Editing a helical minibinder against a Cupriavidus DUF6884 protein

How do you cover a surface where greasy and charged side chains sit next to each other? That is the problem posed by this site on a DUF6884 domain-containing protein from Cupriavidus. Its strands and loops mix aromatic rings, leucines and prolines with arginines and an aspartate, and a binder that pushes water off the nonpolar groups risks stripping it from the charges too.

Target sequence: MLMLSTTQLPLFPLAPTLCNDTAEPALLLMACSGSKLDRDARAIDLYRGVMYQSYRAHLRTDAAPSVLILSARHGFLHPDTEIAPYDERMTRQRADEMMADLSSYLRPRAWPTRVGSVMLAGGAEYRRVMRAALARRYGPTLPVLQESYGGIGMQRSQLGAFLAGLKPAFRDQIGQHANGTPIFRAYGRIVAGDVATLRYRAAPALPPRQARVLSVFNGPSGPTADVEVEDLVRGRTRICPRWVSVADLHTSTKEPA

Starting binder, 63 residues: MSEEEKERKEKIKKALEKLRKKRLKEAMEELEKTKDDEEKAIRLLEEMIAFEESFKFAMSSLD

Structure prediction before any mutation:
């Protein structure tokens, strides 16, 4: 038997089709916390307050927001920025100072180019600065906005619900199909370079396969992965590229360390 | 889009539909030939699933 023809139906390099914008990330702006490690750390690891405990408890590897942290000392920080512990609060006066010179604290390269939704998690003075920064960065057309409110128990619950409600998105464009459709490194838990178990939902009696993910893209049937599987052809093992639905790919659910 | 480009896209669309029909016919014939080799039949079915995604994708670029 020949492997008939999936390698013989090329994508056509015709006039480009209109491609919709890629899915926009959710953005989480988090106030820093008074509770900190006693050593230098990445900003996301430094802060140990209840909101950060909620963030860590609800963070999902398949659907995570972009995060920026508002430090009362440093302004907006990328979560991976290494900083020393400090003792400075976002008083009304400090927020006013920061907003008067907002450009110095914004760090615009750390902000996503486009966002679909934003959550502001922090106290009132932090959120005042966050709102000003959003207006400055994204202009008059703001994304869908949520703000934490109420007591700290309510706010941590609101953050948890925001994180739990996120949907997987395509991440890290690495190319483009001949018809203009973007190609990405990742969608949800499915990441190029990883091996996943392939089980076809339409044919559950078929044995599962191991498939190495090459890339992902948004196909006409939904998120689609370009994968490699091993086939036995004339008694020899052969690596065969295939397009499969991301919904048919399964990764380990064991939490990362 | 020009009238010539519309005609070209329609010709390619029809050619793709002919190729799909031919591929399906060939796959059904091959399935009949491989009835005593379950592994080959499974791999052929998997290839047809993947081919359908490729065909849908190619057709969507001609809309």

Every gain, loss or lack of change described here is a computational estimate, as is every structure, and none has been measured. In the starting model, the binder's second helix makes most of the contacts, while its first helix touches the target's N-terminal segment. Each step edits the best design so far, which I call the reference, and is compared with it.

Step 1 is R23→K in the first helix, and predicted binding is essentially unchanged. The arginine rests against target L4, whereas the lysine finds no lasting partner. The binder also shifts, so that its I12 leaves target F12 and its F51 and F55 leave target L9. Since this costs nothing noticeable, these contacts with the N-terminal segment probably contribute little. The starting design remains the reference.

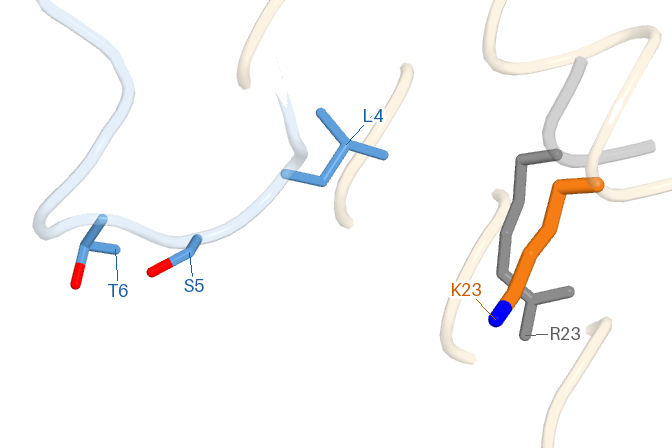
R23→K beside target L4, S5 and T6, with the old side chain in gray, the new one in orange and target residues in blue. Throughout, dashed lines are the polar contacts of just the one model drawn; the discussion ignores those that don't recur across predictions.

Step 2, E46→Y in the second helix, is predicted to impair binding. The glutamate lies against target Y200 and R209 and forms salt bridges with R209 and R242, although it is also close to the target's negatively charged D231. With tyrosine, the binder cannot be placed reliably. A rigid, bulky ring may fit poorly in a space that accepts a slender, flexible side chain. The edit is dropped.

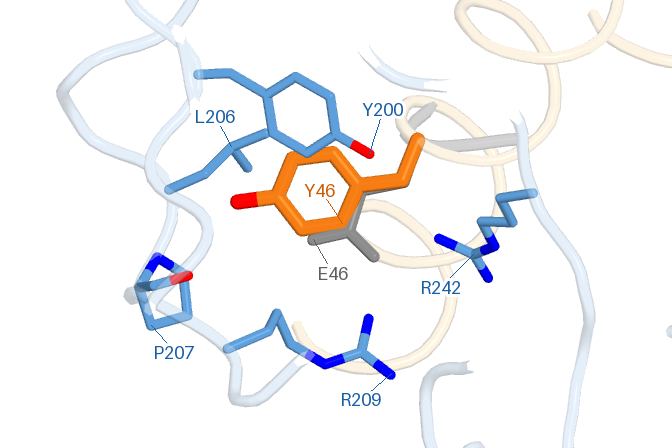
E46→Y laid onto the earlier design's pose, with target Y200, L206, P207, R209 and R242.

With I42→N in step 3, the modelled interface improves. Isoleucine touches L206 and P207 in a target loop, and asparagine keeps only L206. The binder moves, separating its A50 from target R242 and its F55 from target L9. These contacts do not explain the gain, since no new interaction appears. N42 is carried forward in the new reference.

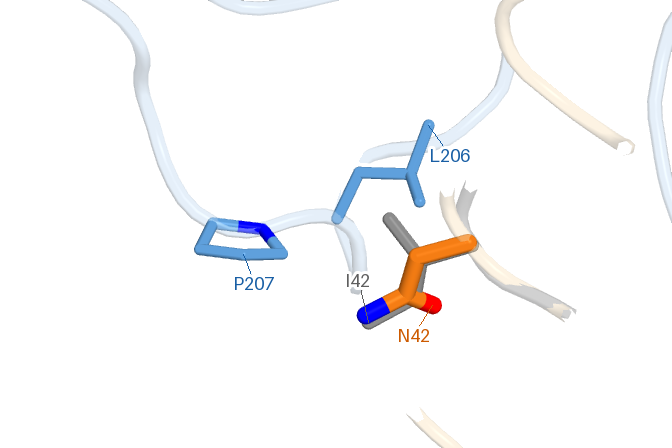
I42→N near target L206 and P207, with the old binder laid onto the new pose.

Step 4 makes F57→E, and the design is predicted to bind far more weakly. The phenylalanine sits late in the second helix, surrounded by target H177, N179, T181, F217, P220 and W243. The glutamate variant has no well-defined binding position. The likely reason is that a carboxylate cannot replace the ring's broad nonpolar surface and is costly to dehydrate among aromatic neighbours. F57 stays.

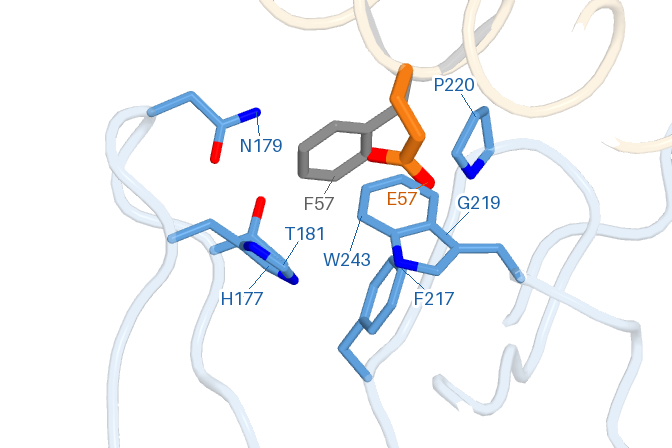
F57→E overlaid on the earlier pose, among target H177, N179, T181, F217, P220 and W243.

In step 5, S60→A leaves predicted binding about the same. This serine, near the binder's C-terminus, only grazes target P220, and alanine settles against that proline as the pose shifts. A methyl group is a reasonable neighbour for a proline ring, but the contact seems too small to matter. The reference keeps serine.

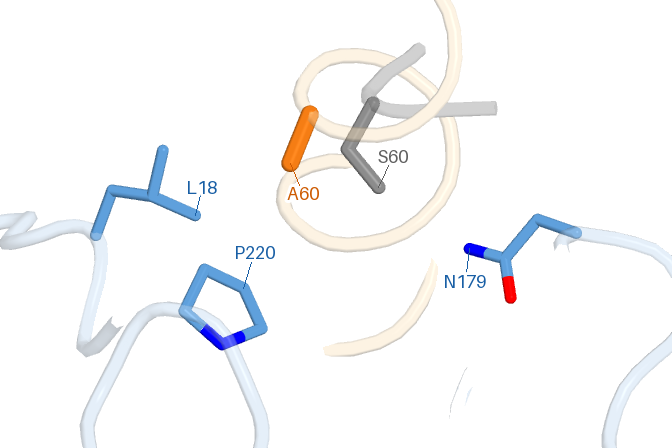
S60→A with target L18, N179 and P220.

Step 6 introduces M28→W, with no appreciable effect on predicted binding. Neither side chain makes a persistent contact with the target from this position in the first helix. Tryptophan offers plenty of surface to bury, but here it apparently has no target surface to cover. The edit is not kept.

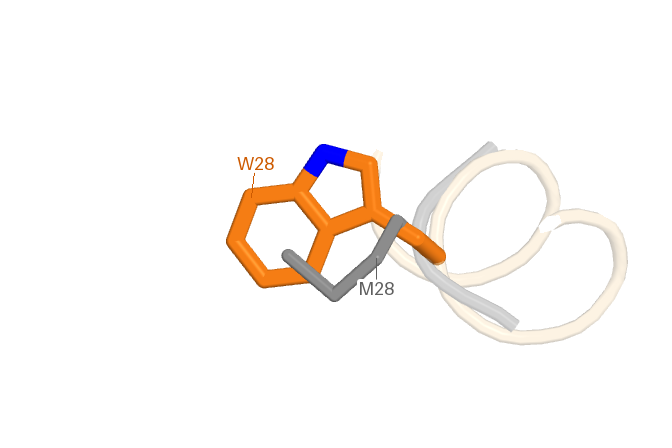
M28→W with the old binder laid onto the new pose and no target residue near enough to draw.

Step 7, K56→Y, is predicted to weaken binding greatly. In the reference, the lysine runs alongside target P220 and hydrogen bonds to S221 in the same loop. Tyrosine often stacks well on proline, yet this variant yields no dependable model of the complex. Perhaps the stiff ring cannot follow the loop as lysine does, or the lost charge matters. Lysine is retained.

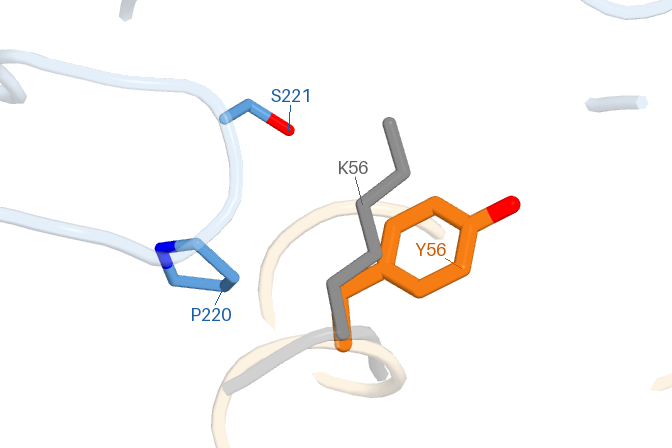
K56→Y superimposed on the earlier pose, next to target P220 and S221.

At step 8, E53→Q leaves the modelled interface about as good as before. Glutamate, in the second helix, hydrogen bonds to target S221. Its neutral counterpart instead lies against target W243 in a shifted pose. This looks like an even trade, and it suggests that the negative charge is dispensable here. The reference does not change.

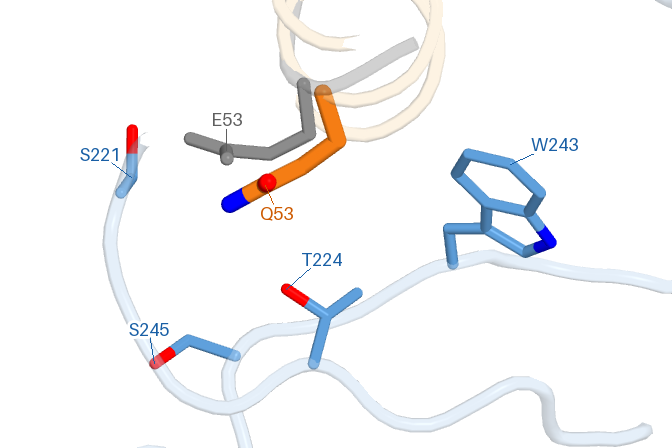
E53→Q with target S221, T224, W243 and S245, the old binder laid onto the new pose.

Step 9 combines E52→M and S54→K, and predicted binding is improved. Binder E52 touches target L2, while the methionine has no stable target contact. Binder S54 only brushes target W243, while the longer lysine lies against both W243 and T6. As the binder shifts, its A50 regains target R242 and its E53 reaches target W243. Lysine's methylene groups suit the face of a tryptophan, which is a plausible source of the gain, but neither edit is tested alone, so the credit cannot be assigned. Both enter the reference.

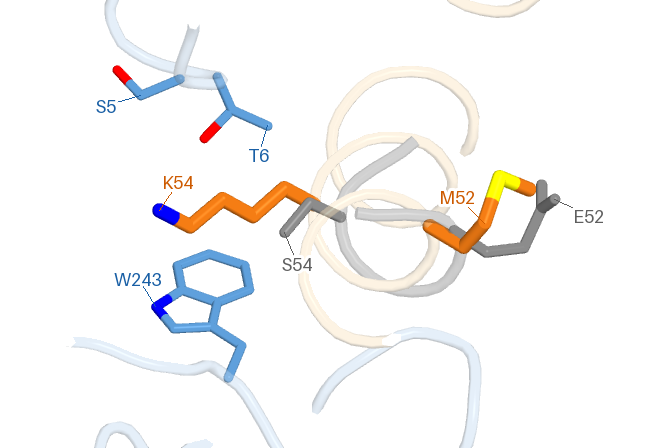
S54→K and E52→M with target S5, T6 and W243, the old binder laid onto the new pose.

Step 10 is E53→H, and the design is predicted to bind more tightly. Histidine gives up glutamate's hydrogen bond to target S221, keeps the contact with W243, and extends along that target strand to V244 and S245. In the adjusted pose, binder M48 meets target L9, and binder S60 takes over from K56 against target P220. Glutamine at this position made no difference in an earlier reference, so the ring's wider coverage of the strand seems a better explanation than removal of the charge alone. H53 is carried forward.

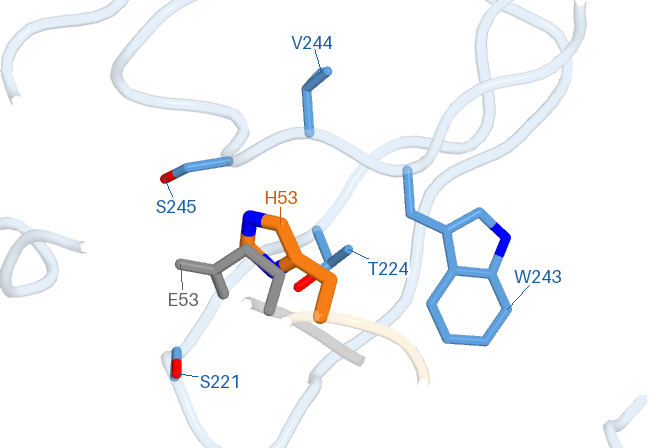
E53→H alongside target S221, T224, W243, V244 and S245.

In step 11, E46→M leaves predicted binding effectively unchanged. Methionine cannot form glutamate's salt bridges, but it preserves the contacts with target Y200, L206 and R209 and also lies against R242. Elsewhere, binder K56 returns to target P220 and binder R43 leaves target D231. Nonpolar contact, together with relief from repulsion by D231, may offset the lost ion pairs. Unlike tyrosine, methionine also shares glutamate's slim, flexible shape. The reference keeps E46.

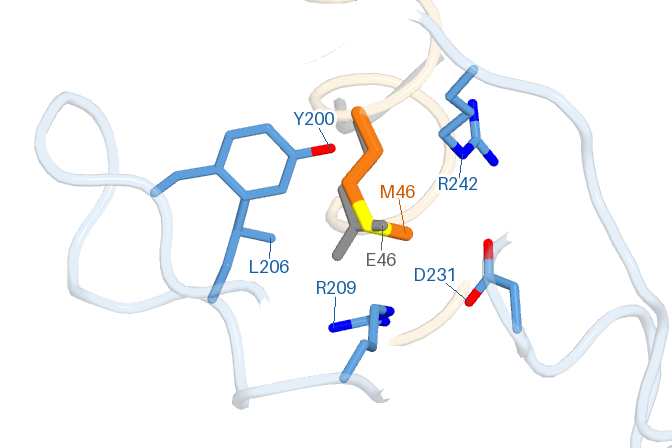
E46→M among target Y200, L206, R209, D231 and R242.

Step 12 makes E46→R, and the modelled interface deteriorates sharply. Where glutamate pairs with target R209 and R242, arginine would bring a longer, positively charged side chain, and no trustworthy bound arrangement emerges. Repulsion and crowding probably outweigh any attraction to target D231. Removing a charge and reversing it can evidently have very different costs. The edit is discarded.

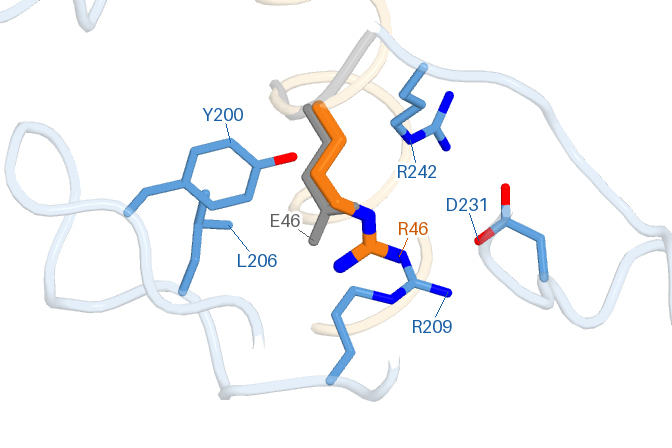
E46→R laid onto the earlier pose, with target Y200, L206, R209, D231 and R242.

With I49→V in step 13, predicted binding is reduced. Both side chains touch target Y200 from the middle of the second helix, but valine is one carbon smaller. Binder E46 also loses its salt bridge to target R242, while binder K56 regains target P220. Isoleucine may cover the tyrosine more fully and help seat the neighbouring helical turn, so keeping the same partner need not mean keeping the same fit. I49 stays.

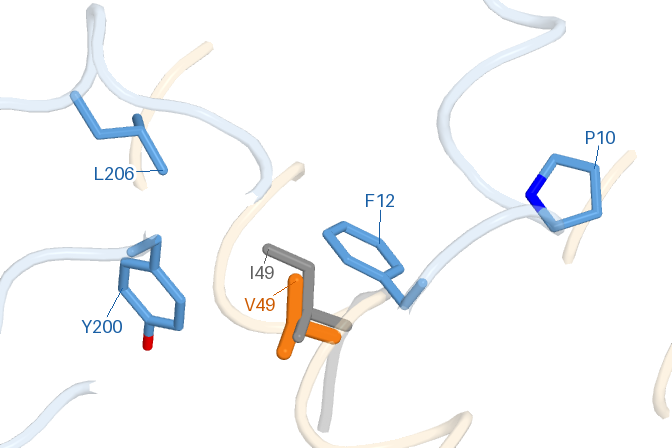
I49→V with target P10, F12, Y200 and L206.

Step 14 pairs E39→Y with I49→K and is predicted to impair binding severely. In the reference, binder E39 makes only glancing contact with target L232, while I49 rests on target Y200. The variant's position on the target is too uncertain to read contacts from. Given the result with valine, a charge at position 49 is a reasonable suspect, but the new tyrosine could also be responsible. Neither edit is kept.

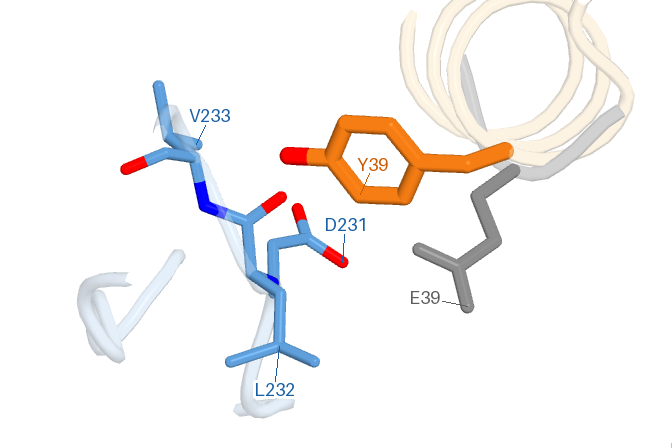
E39→Y overlaid on the earlier pose, near target D231, L232 and V233.

Step 15, A50→S, is predicted to strengthen binding. Alanine sits against target R242. Serine keeps that contact and, with a shift in pose, adds a hydrogen bond to the backbone of target W243. The gain plausibly comes from a hydroxyl that is small enough to fit between helix and strand and finds a polar partner there. S50 joins the reference.

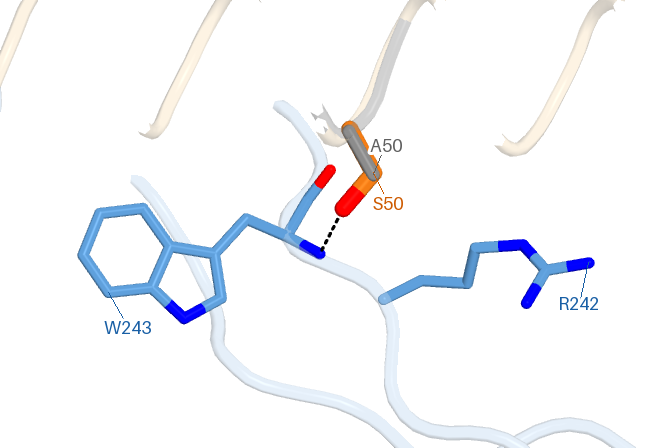
A50→S beside target R242 and W243, with the old binder laid onto the new pose.

Step 16 repeats E46→M, now with S50 present, and predicted binding again stays level. Methionine exchanges the salt bridges for a place against target Y200, L206, R209 and R242. Binder R43 loses its contact with target D231, and binder E47 moves away from that same aspartate, whose charge it shares. Seeing this outcome in both backgrounds supports the idea that a well-fitting neutral chain can stand in for the acid. E46 remains in the reference.

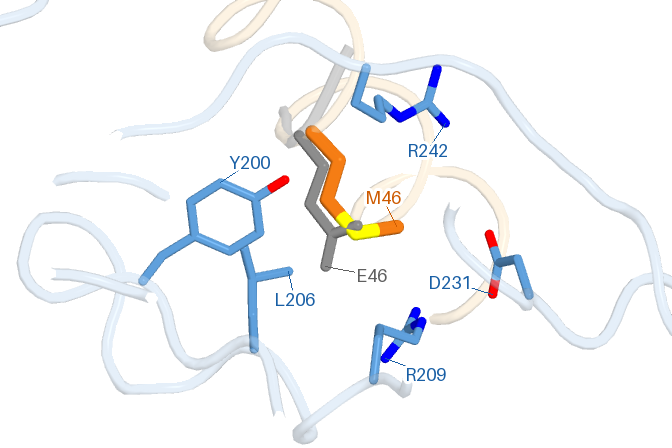
E46→M with target Y200, L206, R209, D231 and R242, the old binder laid onto the new pose.

In step 17, E47→D is predicted neither to improve nor to impair binding appreciably. The glutamate sits near the like charge of target D231, whereas the shorter aspartate forms a salt bridge with target R242, and binder E46 gains close contact with that arginine too. This looks favorable, but an ion pair often does little more than repay the cost of displacing water, which may be the case here. The edit is not adopted.

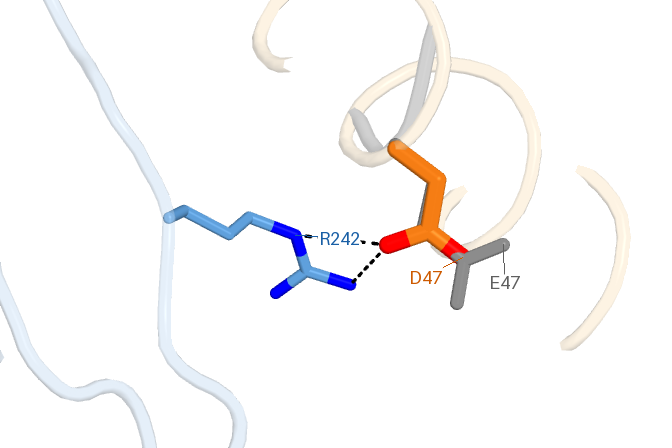
E47→D next to target R242.

Step 18 combines E46→N and F57→L, and predicted binding is greatly reduced. Asparagine lacks the charge and reach that glutamate offers target R209 and R242. Leucine, though hydrophobic, lacks the flat ring that lies among target H177, F217, P220 and W243. The variant has no reliable placement on the target. Both positions are sensitive in earlier steps, so either edit or both could cause the loss, and neither is retained.

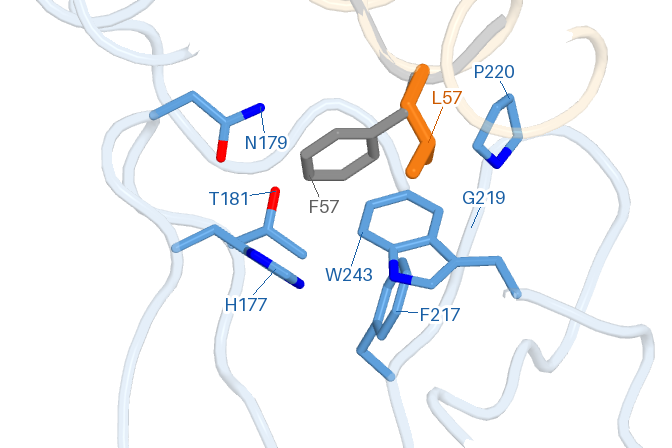
F57→L laid onto the earlier pose, among target H177, N179, T181, F217, P220 and W243.

The best design overall is the reference from step 15, carrying I42→N, A50→S, E52→M, E53→H and S54→K. It is predicted to bind far more tightly than the start, and its interface is modelled with confidence.

Final binder: MSEEEKERKEKIKKALEKLRKKRLKEAMEELEKTKDDEEKANRLLEEMISFMHKFKFAMSSLD

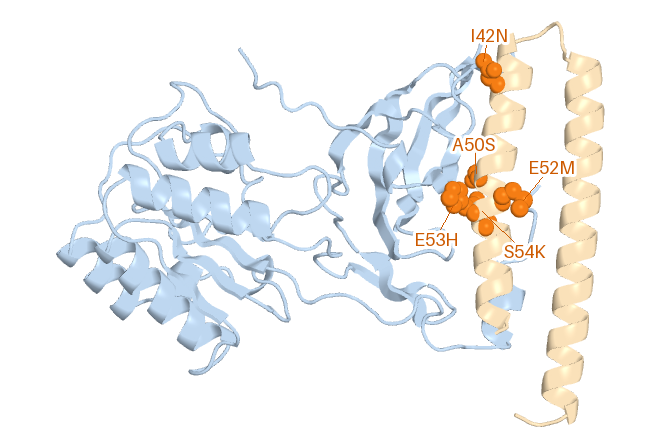
The whole final complex, with the target in pale blue, the binder in pale orange and side chains that differ from the start as orange spheres.

Against this target, the predictions favor an interface carried by the binder's second helix. They favor phenylalanine at binder position 57, in the pocket around target F217 and W243, and isoleucine over valine at 49, against target Y200. Binder position 46 appears to need a slim, flexible side chain beside target R209 and R242, with glutamate and methionine doing about equally well. Along the target strand from R242 to S245, the preferred binder residues are a small hydrogen-bonding serine at 50 and a histidine ring at 53, plus lysine at 54, which is tested only together with M52. Asparagine is favored over isoleucine at 42 for reasons the contacts leave open.

The models argue against an acid at binder position 57, arginine or tyrosine at 46, and tyrosine in place of lysine at 56. They also disfavor E39→Y with I49→K, and E46→N with F57→L. The edits tried in the first helix, and the small changes at 47 and 60, make little predicted difference.